Mutating a minibinder against a ribonuclease P protein

The binder covered a surface of the ribonuclease P protein component from Candidatus Cloacimonadota that comprised a helix near the amino terminus, neighbouring strands and loops, and a pair of lysines in another helix. Positively charged side chains bordered a patch of hydrophobic ones. All structures and binding effects described here were predicted by computation, and none was measured.

Target sequence: MIRWITSHREYVEFSKCRRSVKSKHFKALLLPDAQAPAVGITISKKVANAVGRNLLKRRMKAWLRASAAFLPNQLKMNIIARTGAADLNWQQLSDELEGLVKCIKQQEL

Starting sequence of the 90-residue binder: MIKLRKLTKEELKRIFEMLERNVLNGDLSDRESYAFAFALARALIDAGADEESIKAIFDKLMELDAEFAFLFYRIYEEEYEKAERRARAQ

In silico complex, binder last:
């Protein structure tokens, strides 16, 4: 079960974050958390219009829910979309998110 | 001790318009983004912007460009801490 990060206060905690993992279209900011997996999704206007942002967010949530057992433990993450992310098809999005999570897990928590 | 004040509605409006022009619609390089974030943080500290005003600006930046928003806030906190240390030493 994923704990979704929704509060402004918790999102602001990532401003002090020194640990991140990047792919071409996403950046994951990482912080310790006692009850992982915890996930936030950030998609700003620079990335897409409102329709595109809503679609991308729904697709990212769908992938994350389906992949919950694969997500790292003892971390919370804020996955920030980057330019071009809203143009990915489902397979490209899925492959990139999987690669991002694999990289996070390889860094040894 | 740093004296703080709430920025006026008109000050925030002007800041938000400037942020839209330069952050959302600008084509800033990484170096230019850092310089702009630094200048913004210094101007807000020098103006005595209180926590509520800074939160409003951060919220606007998160809406426009999240990567810039986090860059700004990190610089802001670092520069505020330096300003506070300087004020205590005097």
């Amino acid at each position: 079960m994923i704990r979704w990060i929704t509060s402004h206060r918790e999102y602001v905690e990532f401003s002090k974050c020194r640990r991140s993992v990047k792919s071409k279209h996403f950046k994951a900011l990482l912080l310790p958390d006692a009850q992982a997996p915890a996930v936030g999704i950030t998609i700003s206007k620079k990335v897409a219009n409102a329709v595109g942002r809503n679609l991308l967010k729904r697709r990212m949530k769908a992938w994350l829910r389906a992949s919950a057992a694969f997500l790292p433990n003892q971390l919370k993450m804020n996955i920030i979309a980057r330019t071009g992310a809203a143009d990915l098809n489902w397979q490209q999005l899925s492959d990139e998110l999987e690669g991002l999570v694999k990289c996070i897990k390889q860094q040894e928590l | 001790m740093i004296k703080l004040r709430k920025l006026t509605k008109e000050e925030l409006k002007r800041i938000f318009e400037m942020l839209e022009r330069n952050v959302l619609n600008g084509d800033l390089s990484d170096r230019e983004s850092y310089a702009f974030a630094f200048a913004l943080a210094r101007a807000l500290i020098d103006a005595g912007a209180d926590e509520e005003s800074i939160k409003a600006i951060f919220d606007k930046l998160m809406e426009l460009d999240a990567e810039f928003a986090f860059l700004f806030y990190r610089i802001y906190e670092e520069e505020y801490e330096k300003a506070e240390r300087r004020a205590r030493a005097q």

In the starting model, the binder's first helix reached the target's Lys45 and Lys46. Its third helix ran from the target's His8 to the same lysines, and its fourth lay across Phe14, Ser15 and Ile80. Each round mutated the best design so far and was compared with it.

Round 1 combined F58Y, in the third helix, with D65G, in the following loop, and the predicted effect was negative. The binder's Phe58 had packed against the target's His8 and Val12, while Asp65 had formed a salt bridge with the target's Lys46. Glycine removed that charge and may have loosened the loop, but the variant could not be placed reliably on the target, leaving the cause uncertain.

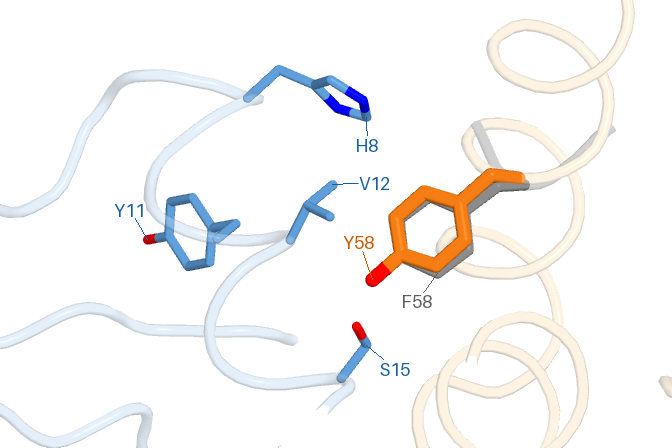
F58Y near the target's His8, Tyr11, Val12 and Ser15, with the old side chain gray, the new one orange and target residues blue. Throughout, dashed lines are the polar contacts of just the one model drawn; a bond that most other predictions lack is treated as absent in the text.

Round 2 made A66I and R74E in the fourth helix and underperformed badly in silico. The binder's Ala66 had hydrogen-bonded through its backbone to the target's Ser44. Arg74 had bonded to the backbone of the target's Cys17 and rested against Arg18 despite their like charges. Glutamate might have seemed a better partner for Arg18, but no dependable complex emerged. Either the lost arginine contacts or crowding by isoleucine could have been responsible.

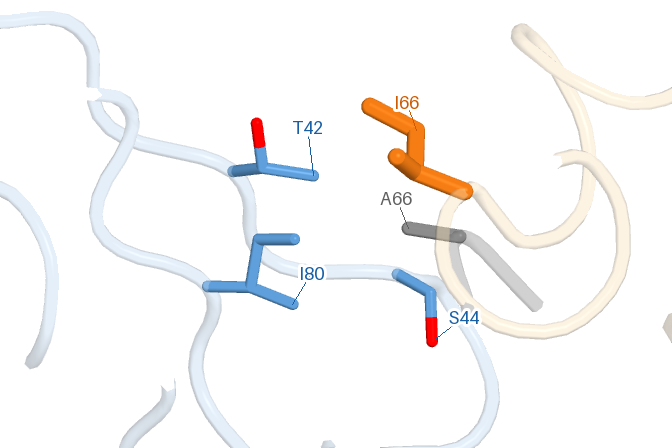
A66I beside the target's Thr42, Ser44 and Ile80.

In round 3, D65S with F70W was predicted to impair binding. Serine removed the charge facing the target's Lys46. Tryptophan enlarged a fourth-helix side chain already fitted against the target's Phe14, Ser15 and Ile80, possibly beyond the available room. The binder's position became uncertain, so neither explanation could be checked.

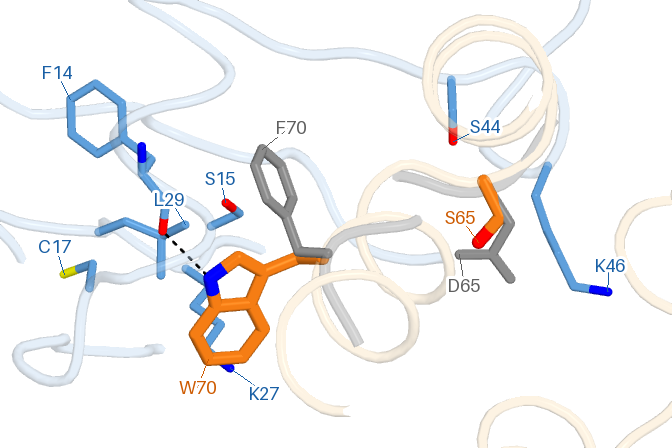
F70W and D65S with target residues including Phe14, Ser15, Leu29 and Lys46.

Round 4 paired E63W with R74D and was expected to reduce affinity. Glu63, in the binder's third helix, had held the target's Lys45 through packing, a salt bridge and a hydrogen bond between backbones. Tryptophan could not supply the charge, and a second acidic replacement for Arg74 brought no evident rescue. No trustworthy binding mode was found.

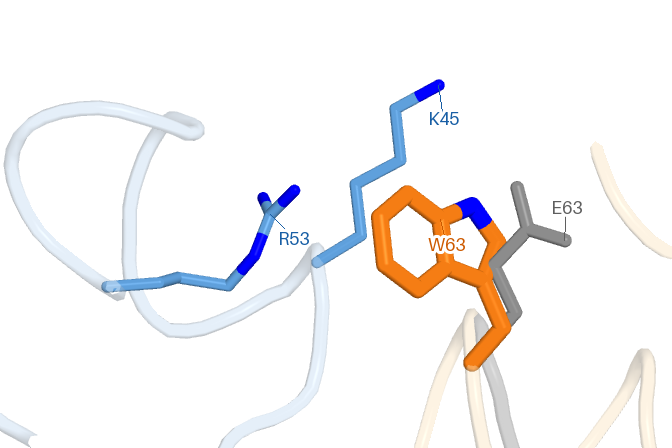
E63W near the target's Lys45 and Arg53.

Round 5 tested A66Q alone, and its predicted effect was negative, with no well-defined complex. Glutamine retained the backbone groups through which alanine had reached the target's Ser44. The likely problem was therefore its longer side chain, at a point where the binder approached the target closely.

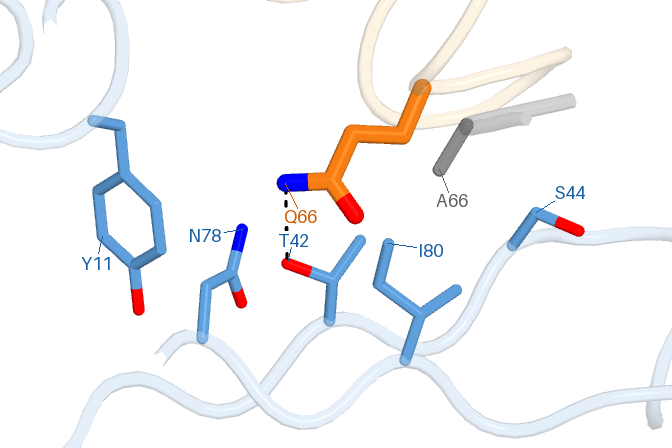
A66Q among the target's Tyr11, Thr42, Ser44, Asn78 and Ile80.

In round 6, F58Y alone outperformed the starting design in silico by a wide margin. The ring shifted its packing from the target's His8 and Val12 to Ser15, where a hydroxyl plausibly suited the more polar surroundings. Elsewhere, the binder's Glu67 gained a salt bridge to the target's Arg82, Leu24 a backbone hydrogen bond to Lys46, and Asp59 packing against His8. The binder's Asp65 lost its salt bridge, and Tyr73 its contact with the target's Val12. This became the best design so far, and it pointed to D65G as the liability in round 1.

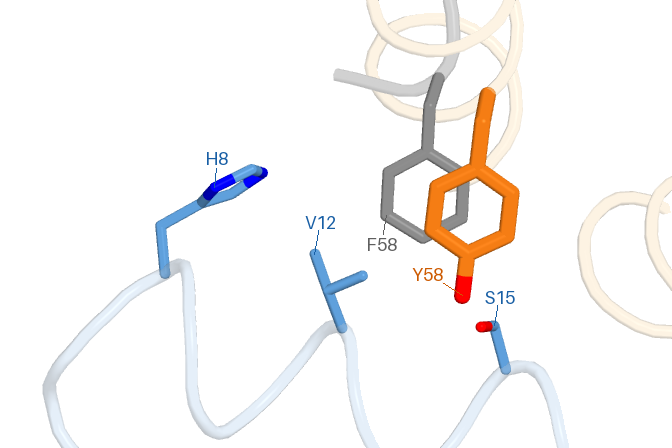
F58Y with the target's His8, Val12 and Ser15.

Round 7 introduced T8S and L64F, which were expected to reduce affinity sharply. The binder's Thr8, in a loop, had made no lasting target contact, and Leu64, in the third helix, had bonded backbone to backbone with the target's Lys46. The variant could not be positioned with confidence, and the old contacts did not explain why.

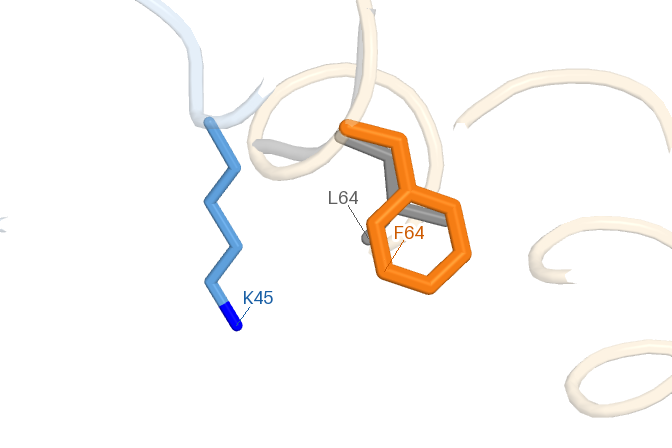
L64F beside the target's Lys45.

Round 8 combined L64F with F70L and was predicted to improve binding. The binder's Phe64 preserved the backbone bond to the target's Lys46, although Leu24 lost its own. Where the binder's Phe70 had touched the target's Phe14, Ser15, Leu29 and Ile80, leucine touched only Leu29. A smaller hydrophobic side chain may have fitted more comfortably, but neither mutation could be credited alone. Both were carried forward.

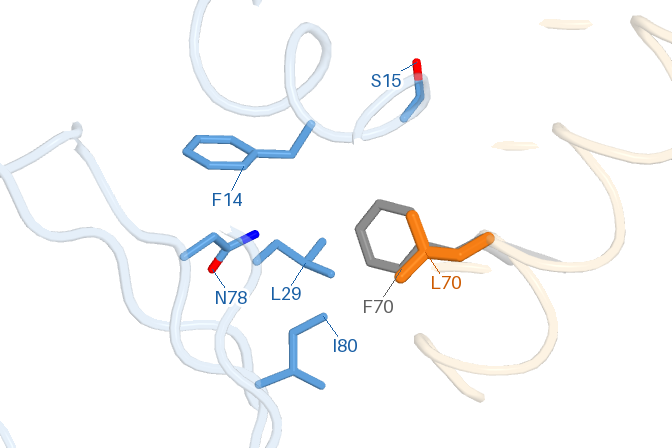
F70L among the target's Phe14, Ser15, Leu29, Asn78 and Ile80.

In round 9, M18I left predicted binding essentially unchanged. Neither side chain at this first-helix position made steady contact with the target. The salt bridge from the binder's Glu77 to the target's Lys16 disappeared without apparent cost. The mutation was not kept.

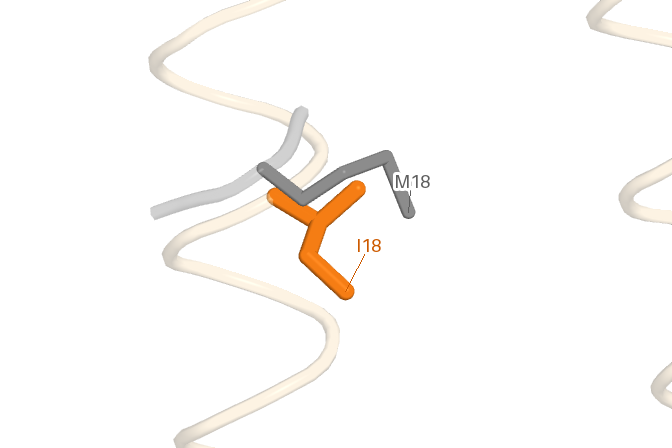
M18I, with no target residue close enough to be drawn.

Round 10 brought together L24Y and E77Q, with a strongly negative predicted effect. Leu24, in the binder's first helix, had packed against the target's Lys45 and Lys46, whose long side chains offered a hydrocarbon surface. Tyrosine may have been too large there, while glutamine removed a fourth-helix charge paired with the target's Lys16. The model gave no reliable arrangement to distinguish these possibilities.

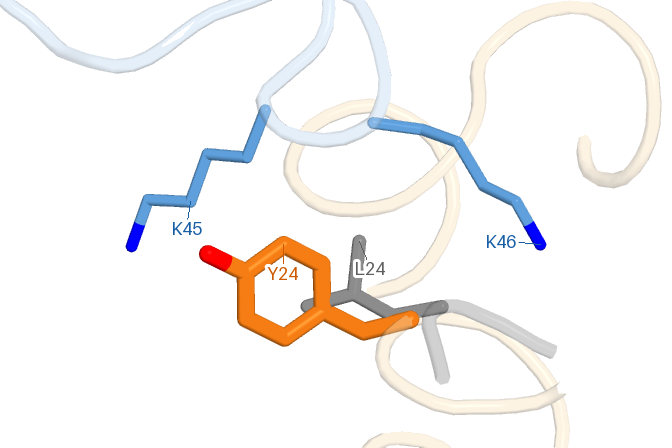
L24Y next to the target's Lys45 and Lys46.

In round 11, L24I with D65S was predicted to impair binding severely, and again the complex was poorly defined. Both mutations altered contacts with the target's Lys46. Isoleucine, branching nearer the backbone, may have disturbed the packing, and serine could not form the salt bridge that Asp65 had by then regained.

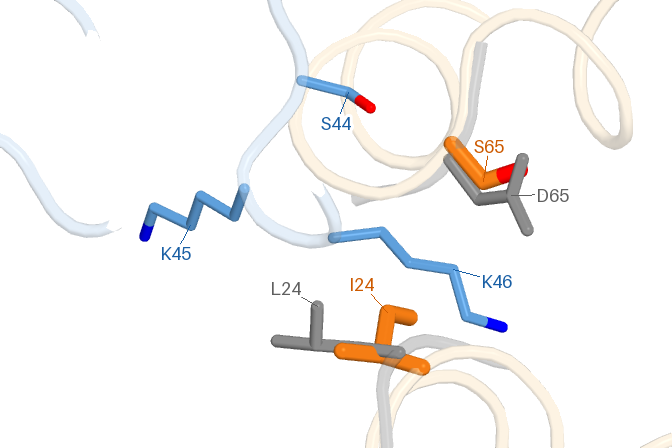
L24I and D65S laid onto the earlier design's pose, near the target's Ser44, Lys45 and Lys46.

Round 12 made D59N and E77S, and the variant underperformed heavily in silico. In the binder's third helix, Asn59 kept aspartate's hydrogen bond to the target's His8 and also packed against it. Ser77, however, lost both the packing and the salt bridge with the target's Lys16, and the binder's Glu67 stopped packing on Arg82. Since round 9 had tolerated losing the Lys16 bridge, the lost packing or the removal of two negative charges may have mattered more.

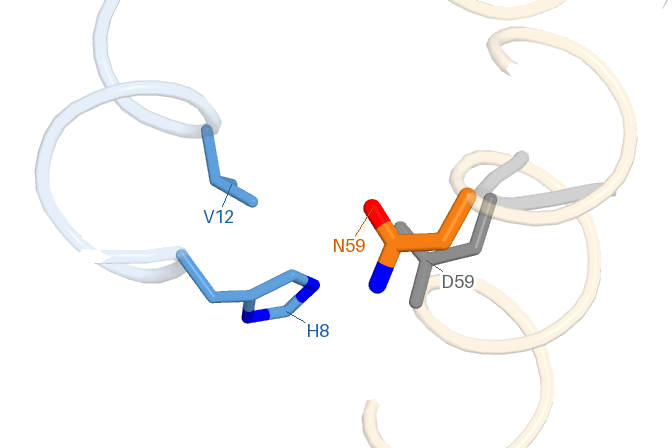
D59N with the target's His8 and Val12.

Round 13 paired E63N with F64Y and was expected to reduce affinity greatly. Both backbone bonds to the target's lysines survived, as did packing on Lys45, but the binder's Asn63 could not form a salt bridge. That loss was the most visible explanation, although the new tyrosine hydroxyl could also have contributed.

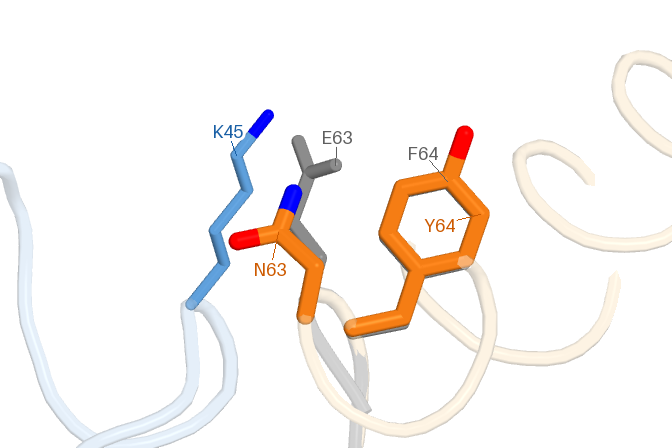
F64Y and E63N near the target's Lys45.

Round 14 restored two starting residues through Y58F and F64L, and the predicted effect was negative. The binder's Phe58 still packed on the target's Ser15, and Leu64 still bonded to Lys46. The binder's Leu24 regained its backbone bond, while Glu77 lost its salt bridge. These small shifts explained little, but the result agreed with the preference for tyrosine in round 6.

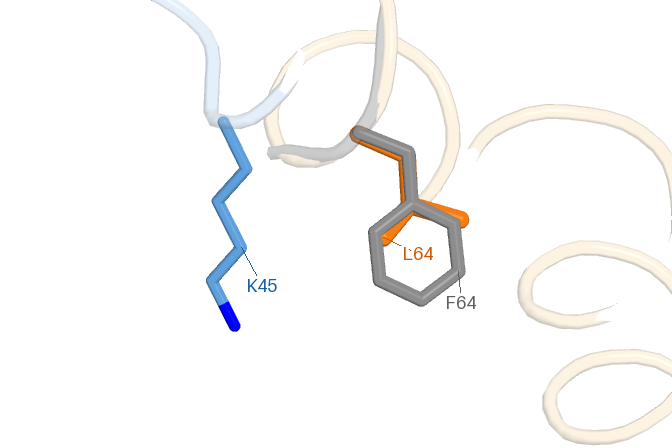
F64L beside the target's Lys45.

In round 15, F64M with E67S underperformed by a large margin in silico and yielded no credible complex. Methionine could in principle have kept the backbone bond to the target's Lys46. Serine, in the fourth helix, lacked the charge and reach with which glutamate had engaged the target's Arg82, making it a plausible but unproven cause.

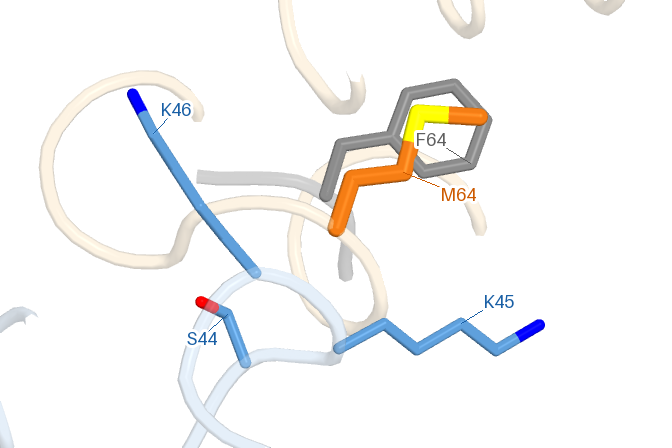
F64M near the target's Ser44, Lys45 and Lys46.

Round 16 combined K55R with A69G and was expected to enhance affinity. Lys55, in the binder's third helix, no longer made steady target contact, and arginine only grazed the target's His8 and Val12. Position 69, in the fourth helix, had no steady contact before or after. The binder's Leu24 recovered its backbone bond to the target's Lys46, suggesting a subtle adjustment in fit that could not be assigned to either mutation. Both were retained.

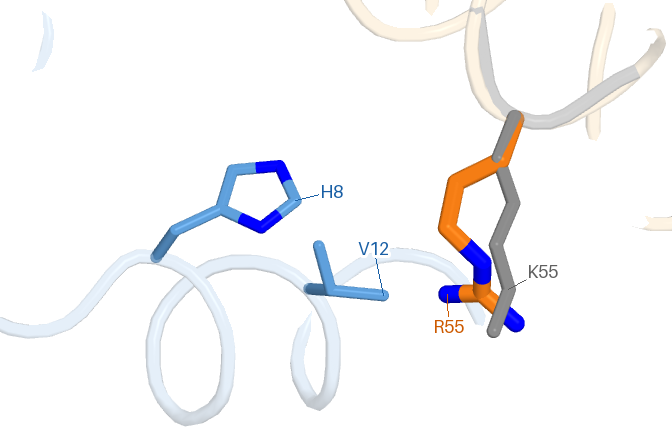
K55R near the target's His8 and Val12.

In round 17, E63L with E67R was predicted to impair binding substantially, leaving the binder without a settled position. Leucine removed the charge paired with the target's Lys45, and arginine placed a positive charge opposite the target's Arg82. Two attractions had probably been lost, with one turned into repulsion.

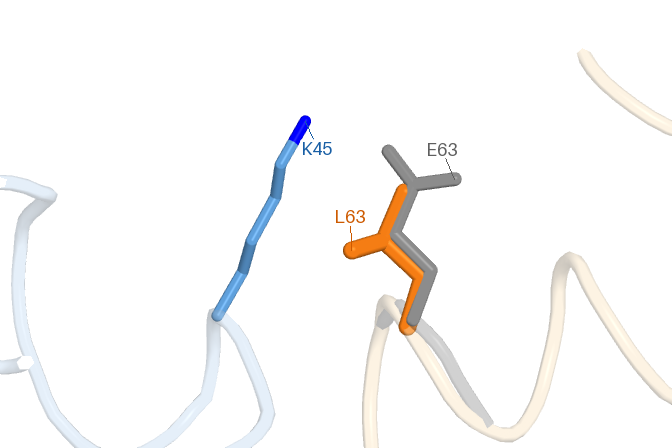
E63L laid onto the earlier design's pose, beside the target's Lys45.

The best design overall was that of round 16, carrying K55R, F58Y, L64F, A69G and F70L. It far outperformed the starting design in silico, and its interface was predicted with confidence.

Final sequence: MIKLRKLTKEELKRIFEMLERNVLNGDLSDRESYAFAFALARALIDAGADEESIRAIYDKLMEFDAEFGLLFYRIYEEEYEKAERRARAQ

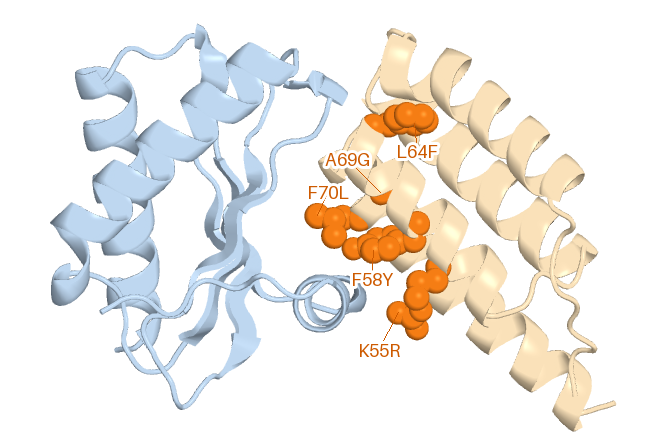
The final complex, with the target pale blue, the binder pale orange and side chains that differ from the start shown as orange spheres.

The predictions favored a binder that held the target's Ser44, Lys45 and Lys46 through backbone hydrogen bonds from positions 23, 24, 26, 63, 64 and 66, with leucine at 24 and a small side chain at 66. Tyrosine at binder position 58, against the target's Ser15, was the only mutation to bring a predicted gain alone. Phe64 with Leu70, and Arg55 with Gly69, were favored as pairs. The binder's Tyr73 and Arg74 completed the packing along the target's Ser15, Lys16 and Arg18.

The predictions also favored keeping the binder's acidic side chains: Glu63 for the target's Lys45, Asp65 near Lys46, Glu67 for Arg82, Glu77 for Lys16 and Asp59 for His8. Every variant that replaced one underperformed in silico, although each carried a second mutation. The clearest change to avoid was added bulk at position 66. With less certainty, the models also disfavored tryptophan at 70, replacement of Leu24 and an acidic residue at 74.